# Designing a Minibinder for GrpE, One Replacement at a Time

A phenylalanine stands out on the helical surface of this target: a large, flat, greasy side chain that a binder can cover from several sides. The target is the protein GrpE, which helps the chaperone DnaK release its nucleotide.

Target sequence: MENLRRRTELDIEKAHKFALEKFINELLPVIDSLDRALEVADKANPDMSAMVEGIELTLKSMLDVVRKFGVEVIAETNVPLDPNVHQAIAMVESDDVAPGNVLGIMQKGYTLNGRTIRAAMVTVAKAKA

Starting minibinder, 85 residues: HSFERDFPFFSRDELERMARHYGVDERDAARLRRRLRRALRELSRAEPDSEEAERLRRRVVRLADRYVAAEALRLGRERRRAANQ

Predicted structure:
């Protein structure tokens, strides 16, 4: 009876952890879409300011909630490339960023309680010829 | 060699199919935003491992998908309007 109770408690804990990770993975495409909309809208007509503000506030609210669940954003530049949290997609010449360091963030990455859910897609600096 | 990279975004066809499936259009964006933000506030106050939190997480995902479809349609409309000036 005690072993069955303990196994049942472990199964419930696994289900909660799975549900949380599923939630984060399902929400990431939405976060990416809002990030993209803001990137594009920043070049848009000033008459779009209320739309932009609404998207910004909503994105902040979503990020605040996922951070409460232990999510962290991978988006820092000018740090050494770390394969655990970064996926390099291109090497780009740069005078300002040391060779081998992250130059730009093409898609943000996310960790959940220190475990990578999605690596950031980045460009990496290389020396000028 | 030229490497052009299009970053992920829902295609127009995908957004239109989502909008038809959920029965939303660009006019719904403000309403869906308010409902999504309310659900997010409720989720932030719920006990993380509770059944209520799990229910709210699913509601947030449903609202978020509908909201993105409506906002993308609204943004596309505003861009077409600007381009015709």
């Amino acid at each position: 009876m005690e072993n069955l109770r303990r196994r049942t408690e472990l199964d419930i804990e696994k289900a909660h952890k799975f549900a949380l990770e599923k939630f984060i993975n399902e929400l990431l495409p939405v976060i990416d879409s809002l990030d993209r909309a803001l990137e594009v809208a920043d070049k848009a007509n000033p008459d779009m300011s209320a739309m932009v503000e609404g998207i910004e506030l909503t994105l902040k609210s979503m990020l605040d909630v996922v951070r409460k669940f232990g999510v962290e954003v991978i988006a820092e530049t000018n740090v050494p490339l770390d394969p655990n949290v970064h996926q390099a997609i291109a090497m780009v010449e740069s005078d300002d960023v040391a060779p081998g360091n992250v130059l730009g963030i093409m898609q943000k990455g996310y960790t959940l309680n220190g475990r990578t859910i999605r690596a950031a897609m980045v460009t990496v600096a290389k020396a000028k010829a | 060699h030229s490497f052009e990279r299009d970053f992920p975004f829902f295609s127009r066809d995908e957004l239109e199919r989502m909008a038809r499936h959920y029965g939303v259009d660009e006019r719904d964006a403000a309403r869906l935003r308010r409902r999504l933000r309310r659900a997010l506030r409720e989720l932030s106050r719920a006990e993380p491992d509770s059944e209520e939190a799990e229910r709210l997480r699913r509601r947030v995902v449903r609202l978020a998908d509908r909201y993105v479809a409506a906002e993308a349609l609204r943004l596309g409309r505003e861009r077409r309007r600007a381009a015709n000036q």

That phenylalanine is the target's Phe23. In the starting complex, the binder's Leu43 on helix 3 and Arg57, Val60 and Val61 on helix 4 all lie against it. Further along, the target offers Val30, Leu34, Ile55 and Met51, mostly greasy, with polar residues such as Asp47 and Lys68 near the edges.

Everything below is computed, structures and outcomes alike; nothing has been measured. Each design changes the parent, meaning the best version so far, and replaces it only if predicted binding improves.

## 1. Leu43 and Asp65

What happens when p.Leu43Trp on helix 3 is combined with p.Asp65Met on helix 4?

Result: Predicted binding is sharply reduced, and the parent stays. In the parent, Leu43 sits against the target's Phe23 and Phe69, while Asp65 only grazes Val30. With both replacements the model cannot place the binder with confidence, so no new contacts can be read. Tryptophan is much bulkier than leucine and may not fit between the two phenylalanines, though the pair was not separated.

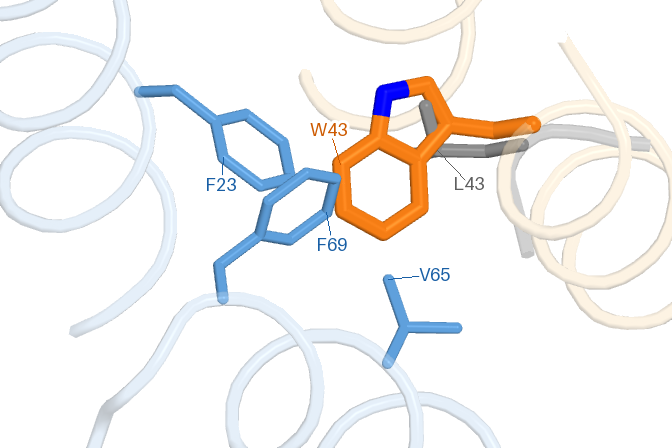
Binder replacement p.Leu43Trp (old side chain gray, new one orange) laid onto the earlier design's pose, near target residues Phe23, Val65 and Phe69 (blue). Here and below, any dashes link polar atoms that lie close in one sampled model; a bond that most other predictions lack is treated as absent in the text.

## 2. Asp49 and Glu71

Can the binder do without two acidic side chains, through p.Asp49Gly in a loop and p.Glu71Val on helix 4?

Result: This design is predicted to bind far more tightly, and it becomes the new parent. Asp49 had contacted the target's His16, partly through a backbone hydrogen bond; Gly49 keeps only a slight touch. Val71 still rests on Ile55, as Glu71 did. Elsewhere, Arg37 gains a hydrogen bond to Ser61 and Arg74 gains one to the backbone of Asp47. A greasy valine probably suits Ile55 better than a charged glutamate, but the two replacements share the credit.

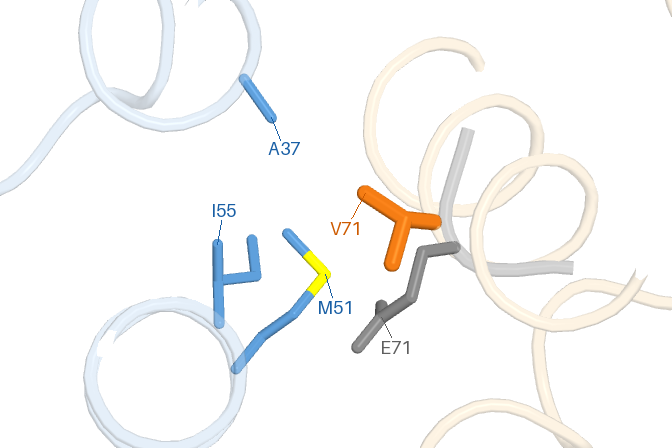
Binder replacement p.Glu71Val near target residues Ala37, Met51 and Ile55.

## 3. Ser44, Gly49 and Tyr67

Does the new parent accept p.Ser44Asn on helix 3, p.Gly49Ile in the loop and p.Tyr67Thr on helix 4?

Result: No; predicted binding is much weaker, and the parent is kept. Tyr67 had covered the target's Leu34 and Thr58, and its side chain had hydrogen-bonded to the backbone of Ile55. Ser44 and Gly49 had made only light contacts, with Val65 and Lys68 and with His16. The variant has no reliable pose. Losing tyrosine's large aromatic ring is a plausible cause, but any of the three could contribute.

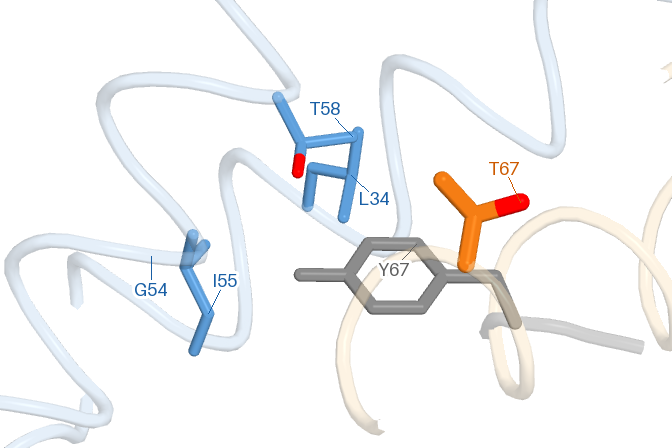
Binder replacement p.Tyr67Thr near target residues Leu34, Gly54, Ile55 and Thr58.

## 4. Ala64 and Asp65

What if a charge moves one step along helix 4, with p.Ala64Asp and p.Asp65Thr together?

Result: The design is far less likely to bind, by the model, so the parent remains. Ala64 is a small residue resting on the target's Val30, and its neighbor Asp65 just reaches the same valine. Once both change, the predicted arrangement is too uncertain to interpret. A negative charge at 64 would face a greasy side chain, which is probably unfavorable, although the change at 65 may matter too.

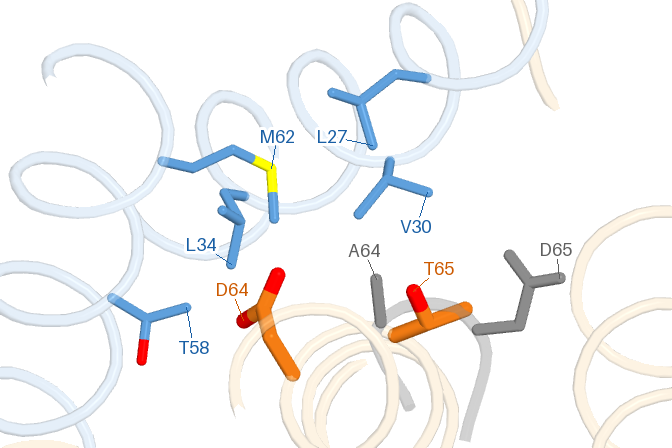
Binder replacements p.Ala64Asp and p.Asp65Thr near target residues Leu27, Val30, Leu34, Thr58 and Met62.

## 5. Leu36 and Tyr67

Could p.Leu36Trp on helix 3 make up for p.Tyr67Asn on helix 4?

Result: Predicted binding is greatly reduced, and nothing is carried forward. Leu36 and Tyr67 both lie against the target's Thr58; Tyr67 also covers Leu34 and bonds to the backbone of Ile55. The model loses confidence in the whole arrangement. Asparagine is polar but small and has no ring, so it probably cannot cover what tyrosine covers. The tryptophan's own effect stays unknown.

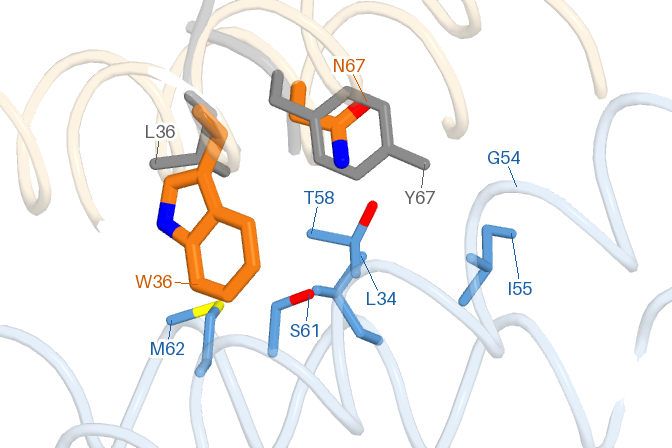
Binder replacements p.Tyr67Asn and p.Leu36Trp laid onto the earlier design's pose, near target residues Leu34, Gly54, Ile55, Thr58, Ser61 and Met62.

## 6. Leu43 and Val68

Are gentler changes tolerated, swapping one greasy side chain for another with p.Leu43Ile on helix 3 and p.Val68Leu on helix 4?

Result: Predicted binding is weaker, plainly but not drastically, and the parent holds its place. Ile43 still meets the target's Phe23 but lets go of Phe69. Leu68 keeps all of Val68's neighbors: Val30, Ser33 and Leu34. Farther off, Leu75 loses Met51 while Phe9 gains Asp32. The differently branched isoleucine may reach less of the phenylalanine pair, but this design cannot say which replacement costs more.

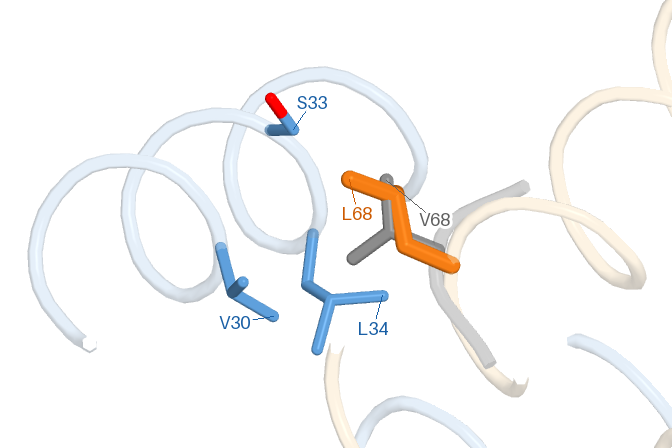
Binder replacement p.Val68Leu near target residues Val30, Ser33 and Leu34.

## 7. Ser44 and Arg57

How much do two polar side chains contribute, if p.Ser44Ala on helix 3 and p.Arg57Ala on helix 4 trim them away?

Result: Predicted binding is essentially unchanged, so the parent stays. Ala44 touches the target's Val65 and Lys68 as lightly as serine did, and Ala57 still rests on Phe23. Arg37 loses its hydrogen bond to Ser61, while Pro48 picks up Phe69. The arginine's charge is apparently not essential beside Phe23, which is itself uncharged.

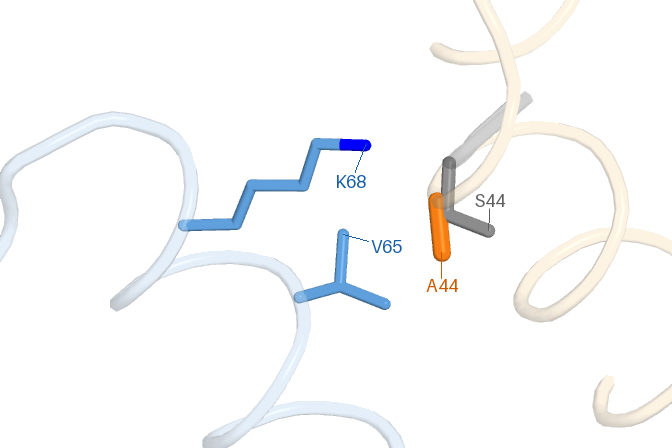
Binder replacement p.Ser44Ala near target residues Val65 and Lys68.

## 8. Val60 and Ala64

Can a larger side chain at one helix 4 position balance a more polar one at another, as in p.Val60Ser with p.Ala64Met?

Result: The design is predicted to bind much more weakly, and the parent is retained. Met64 actually gains neighbors, adding the target's Leu27 and Met62 to Val30. Ser60, however, no longer keeps a steady contact with Phe23, which Val60 had covered. Serine is smaller and more polar, so lost greasy cover is a likely factor, but the larger methionine could also do harm. More contacts do not guarantee a better prediction.

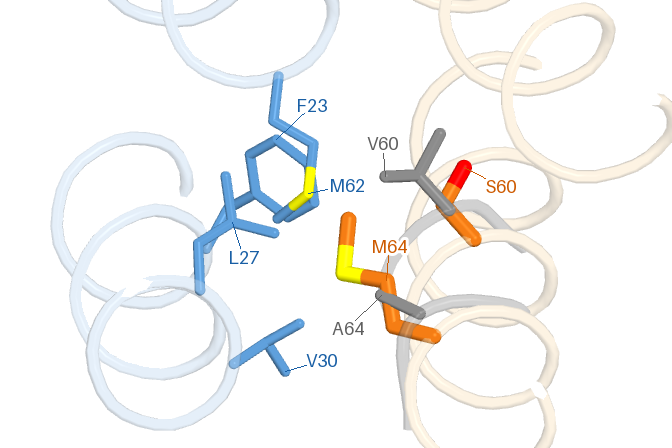
Binder replacements p.Ala64Met and p.Val60Ser near target residues Phe23, Leu27, Val30 and Met62.

## 9. Phe7 and Leu40

Do like-for-like exchanges help, with p.Phe7Trp in a loop and p.Leu40Met on helix 3?

Result: Neither gain nor loss stands out; predicted binding is about the same, and the parent continues. Trp7 meets the same target residues as Phe7: Ser33, Arg36 and Ala37. Met40 keeps Ser61 and Met62 but gives up Val65. Arg81 gains a salt bridge with Asp47, without a visible benefit overall. Both replacements preserve the greasy character of the original, which probably explains the tolerance.

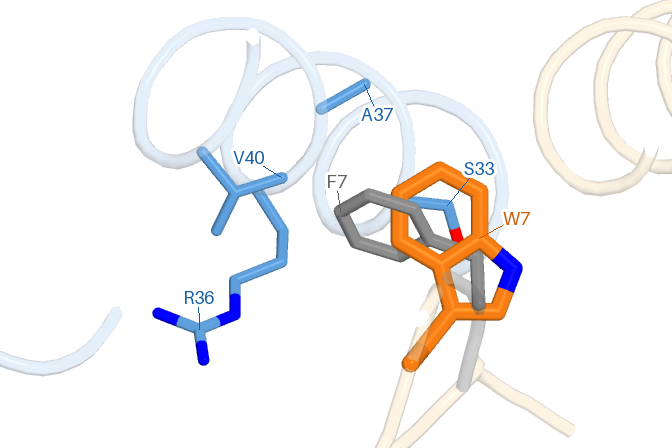
Binder replacement p.Phe7Trp near target residues Ser33, Arg36, Ala37 and Val40.

## 10. Ser44, Ala64 and Asp65

What follows from p.Ser44Asn on helix 3 together with p.Ala64Pro and p.Asp65Glu on helix 4?

Result: Predicted binding falls steeply, and the parent is untouched. Before the change, Ala64 rested on the target's Val30, with Asp65 and Ser44 making only faint contacts. Afterward there is no dependable pose. Proline tends to disrupt the middle of a helix, so p.Ala64Pro is a reasonable suspect, while p.Asp65Glu at least keeps the charge. The three were not tested apart.

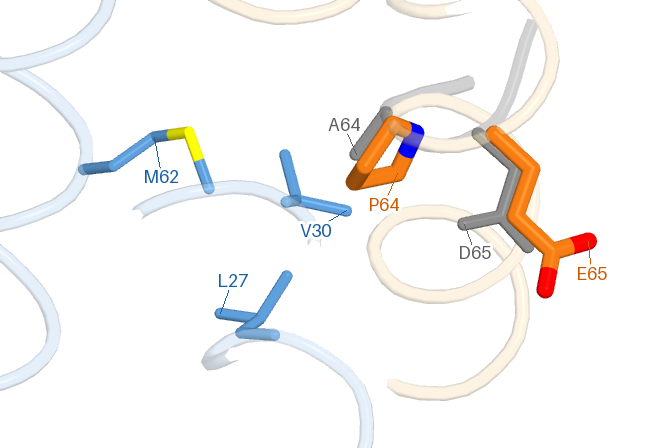
Binder replacements p.Ala64Pro and p.Asp65Glu laid onto the earlier design's pose, near target residues Leu27, Val30 and Met62.

## 11. His1, Asp13 and Arg33

Does anything change with p.His1Ser at the start of the chain, p.Asp13Glu on helix 2 and p.Arg33Gly on helix 3?

Result: Predicted binding is improved, clearly though less dramatically than in design 2, and this becomes the new parent. Positions 1 and 13 have no steady target contact before or after. Arg33 had lain against the target's Gly54; Gly33 barely reaches Thr58. Nearby, Arg37 now contacts Leu57 and exchanges its hydrogen bond to Ser61 for one to Thr58. Removing the bulky Arg33 may give Arg37 room, but the gain belongs to the set.

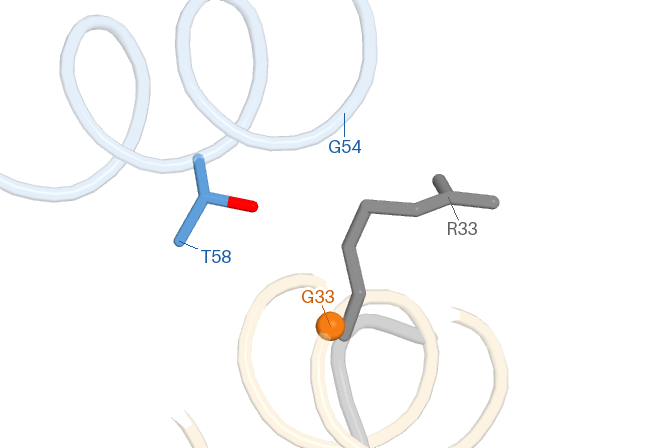
Binder replacement p.Arg33Gly near target residues Gly54 and Thr58.

## 12. Gly33 and Leu43

Can helix 3 take on more polar character through p.Gly33His and p.Leu43Gln?

Result: The design is much less likely to bind, by the model, and the parent stands. Gly33 barely touches the target's Thr58, whereas Leu43 is in contact with both Phe23 and Phe69. The altered binder cannot be placed reliably. Glutamine is polar and a poor match for two phenylalanines, which may account for much of the loss; histidine's share is unclear.

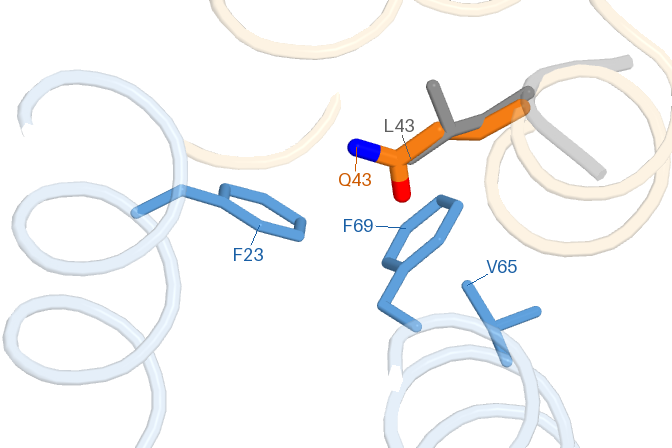
Binder replacement p.Leu43Gln laid onto the earlier design's pose, near target residues Phe23, Val65 and Phe69.

## 13. Arg57 and Val68

Will extra greasy reach at one helix 4 position offset a trim at another, in p.Arg57Met with p.Val68Ala?

Result: Predicted binding is level with the parent, which therefore stays. Met57 keeps the target's Phe23 and adds Phe69. Ala68 only skims Val30, Ser33 and Leu34, where valine had sat firmly. Glu54 also gains a hydrogen bond to His16 and a contact with Ala19. The new contacts may compensate for the smaller side chain at 68.

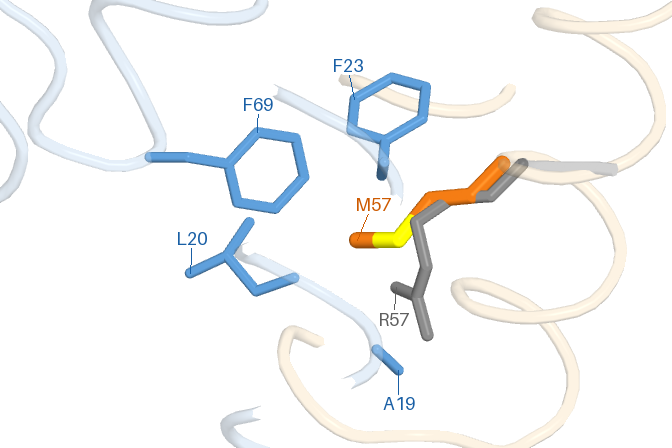
Binder replacement p.Arg57Met near target residues Ala19, Leu20, Phe23 and Phe69.

## 14. Leu43, Gly49 and Leu75

Does bulk help at the far end of helix 4, with p.Leu75Trp joined by p.Leu43Ile on helix 3 and p.Gly49Ile in the loop?

Result: Predicted binding is far weaker, and the parent is kept. Leu75 had nestled against the target's Ala37, Ala41 and Met51, Leu43 against Phe23 and Phe69, and Gly49 lightly against His16. No trustworthy pose survives. Tryptophan may be too large beside two small alanines, but the other replacements leave the cause open.

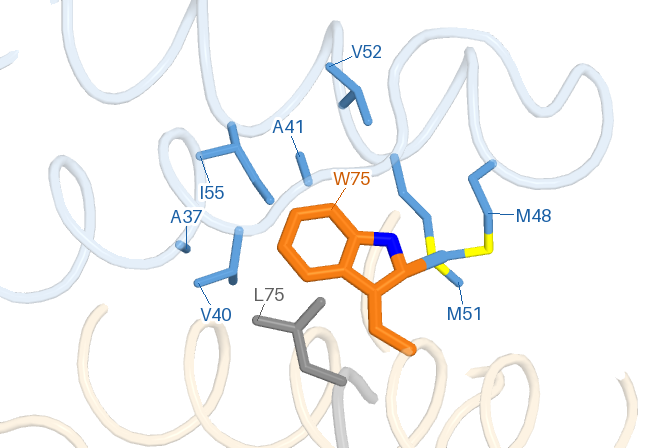
Binder replacement p.Leu75Trp near target residues Ala37, Val40, Ala41, Met48, Met51, Val52 and Ile55.

## 15. Val60, Asp65 and Arg74

What if charge and aromaticity are redistributed along helix 4 by p.Val60Arg, p.Asp65Asn and p.Arg74Tyr?

Result: Predicted binding drops severely, leaving the parent in place. Val60 had covered the target's Phe23; Arg74 had hydrogen-bonded to the backbone of Asp47 and lain against Met48 and Met51. The model offers no confident replacement for these contacts. Tyrosine lacks arginine's positive charge, which may matter near Asp47, but the three changes cannot be untangled.

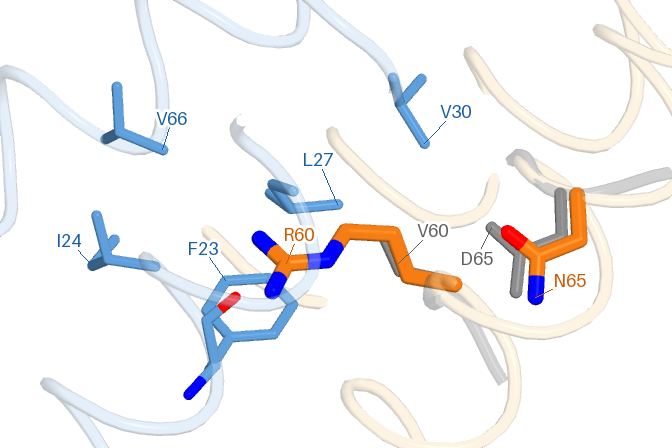
Binder replacements p.Val60Arg and p.Asp65Asn laid onto the earlier design's pose, near target residues Phe23, Ile24, Leu27, Val30 and Val66.

## 16. Leu40, Leu43 and Arg57

Can polarity be swapped across the helices, with p.Leu40Gln and p.Leu43Lys on helix 3 and p.Arg57Val on helix 4?

Result: The design is predicted to bind far more weakly, and the parent goes unchanged. Leu40 had covered the target's Ser61, Met62 and Val65; Leu43 had met Phe23 and Phe69, and Arg57 also Phe23. The pose is no longer dependable. Placing a polar and a charged side chain on this greasy stretch is the likely problem, though the share of each is unknown.

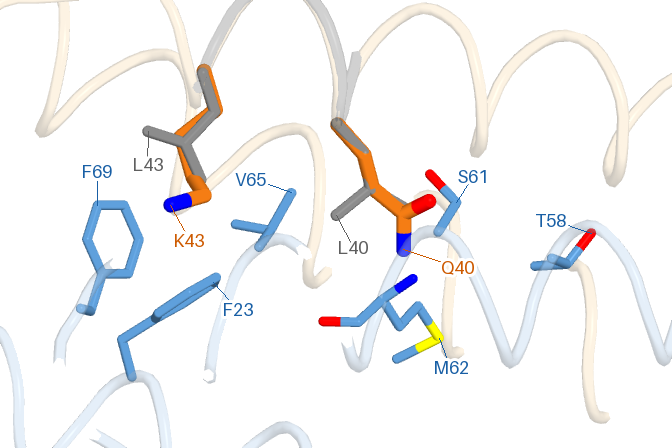
Binder replacements p.Leu40Gln and p.Leu43Lys laid onto the earlier design's pose, near target residues Phe23, Thr58, Ser61, Met62, Val65 and Phe69.

## The final design

The best design overall is the parent set in design 11. It carries p.His1Ser, p.Asp13Glu, p.Arg33Gly, p.Asp49Gly and p.Glu71Val, and is predicted to bind far more tightly than the starting minibinder.

Final sequence: SSFERDFPFFSREELERMARHYGVDERDAARLGRRLRRALRELSRAEPGSEEAERLRRRVVRLADRYVAAVALRLGRERRRAANQ

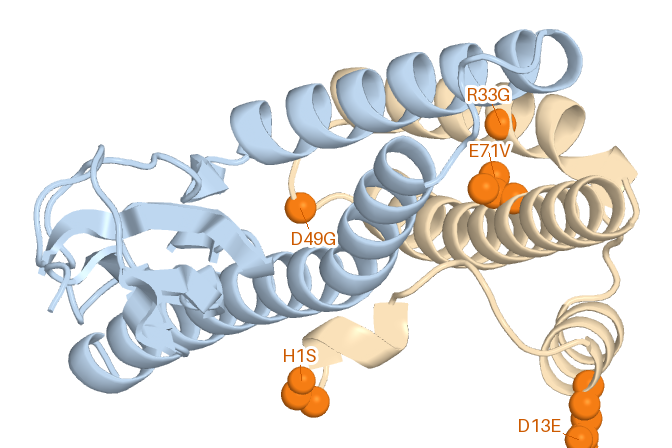
The whole final complex, with the target pale blue, the binder pale orange and the side chains that differ from the start shown as orange spheres.

## What this target wants from a binder

The predictions favor a greasy core on two binder helices. On helix 3, Leu43 faces the target's Phe23 and Phe69, and every replacement tried there, whether larger, differently branched, polar or charged, came with weaker predicted binding, always alongside other changes. Leu40 should stay greasy: methionine was tolerated, while glutamine appeared only in a failed combination.

On helix 4, the predictions favor valine at 60 over Phe23, a small alanine at 64 by Val30, tyrosine at 67 by Leu34, Ile55 and Thr58, and leucine at 75 by Ala37, Ala41 and Met51. Valine at 71 suits Ile55. Positions 57 and 68 look more forgiving, since alanine appeared at each without a predicted loss.

Polar groups seem to belong at the rim, where Arg37 bonds to Thr58, Arg74 to the backbone of Asp47 and Glu78 to Asn45. What to avoid, with the doubt that combined replacements leave, is charge or polarity against the phenylalanines, proline within helix 4, and tryptophan where leucine already fits.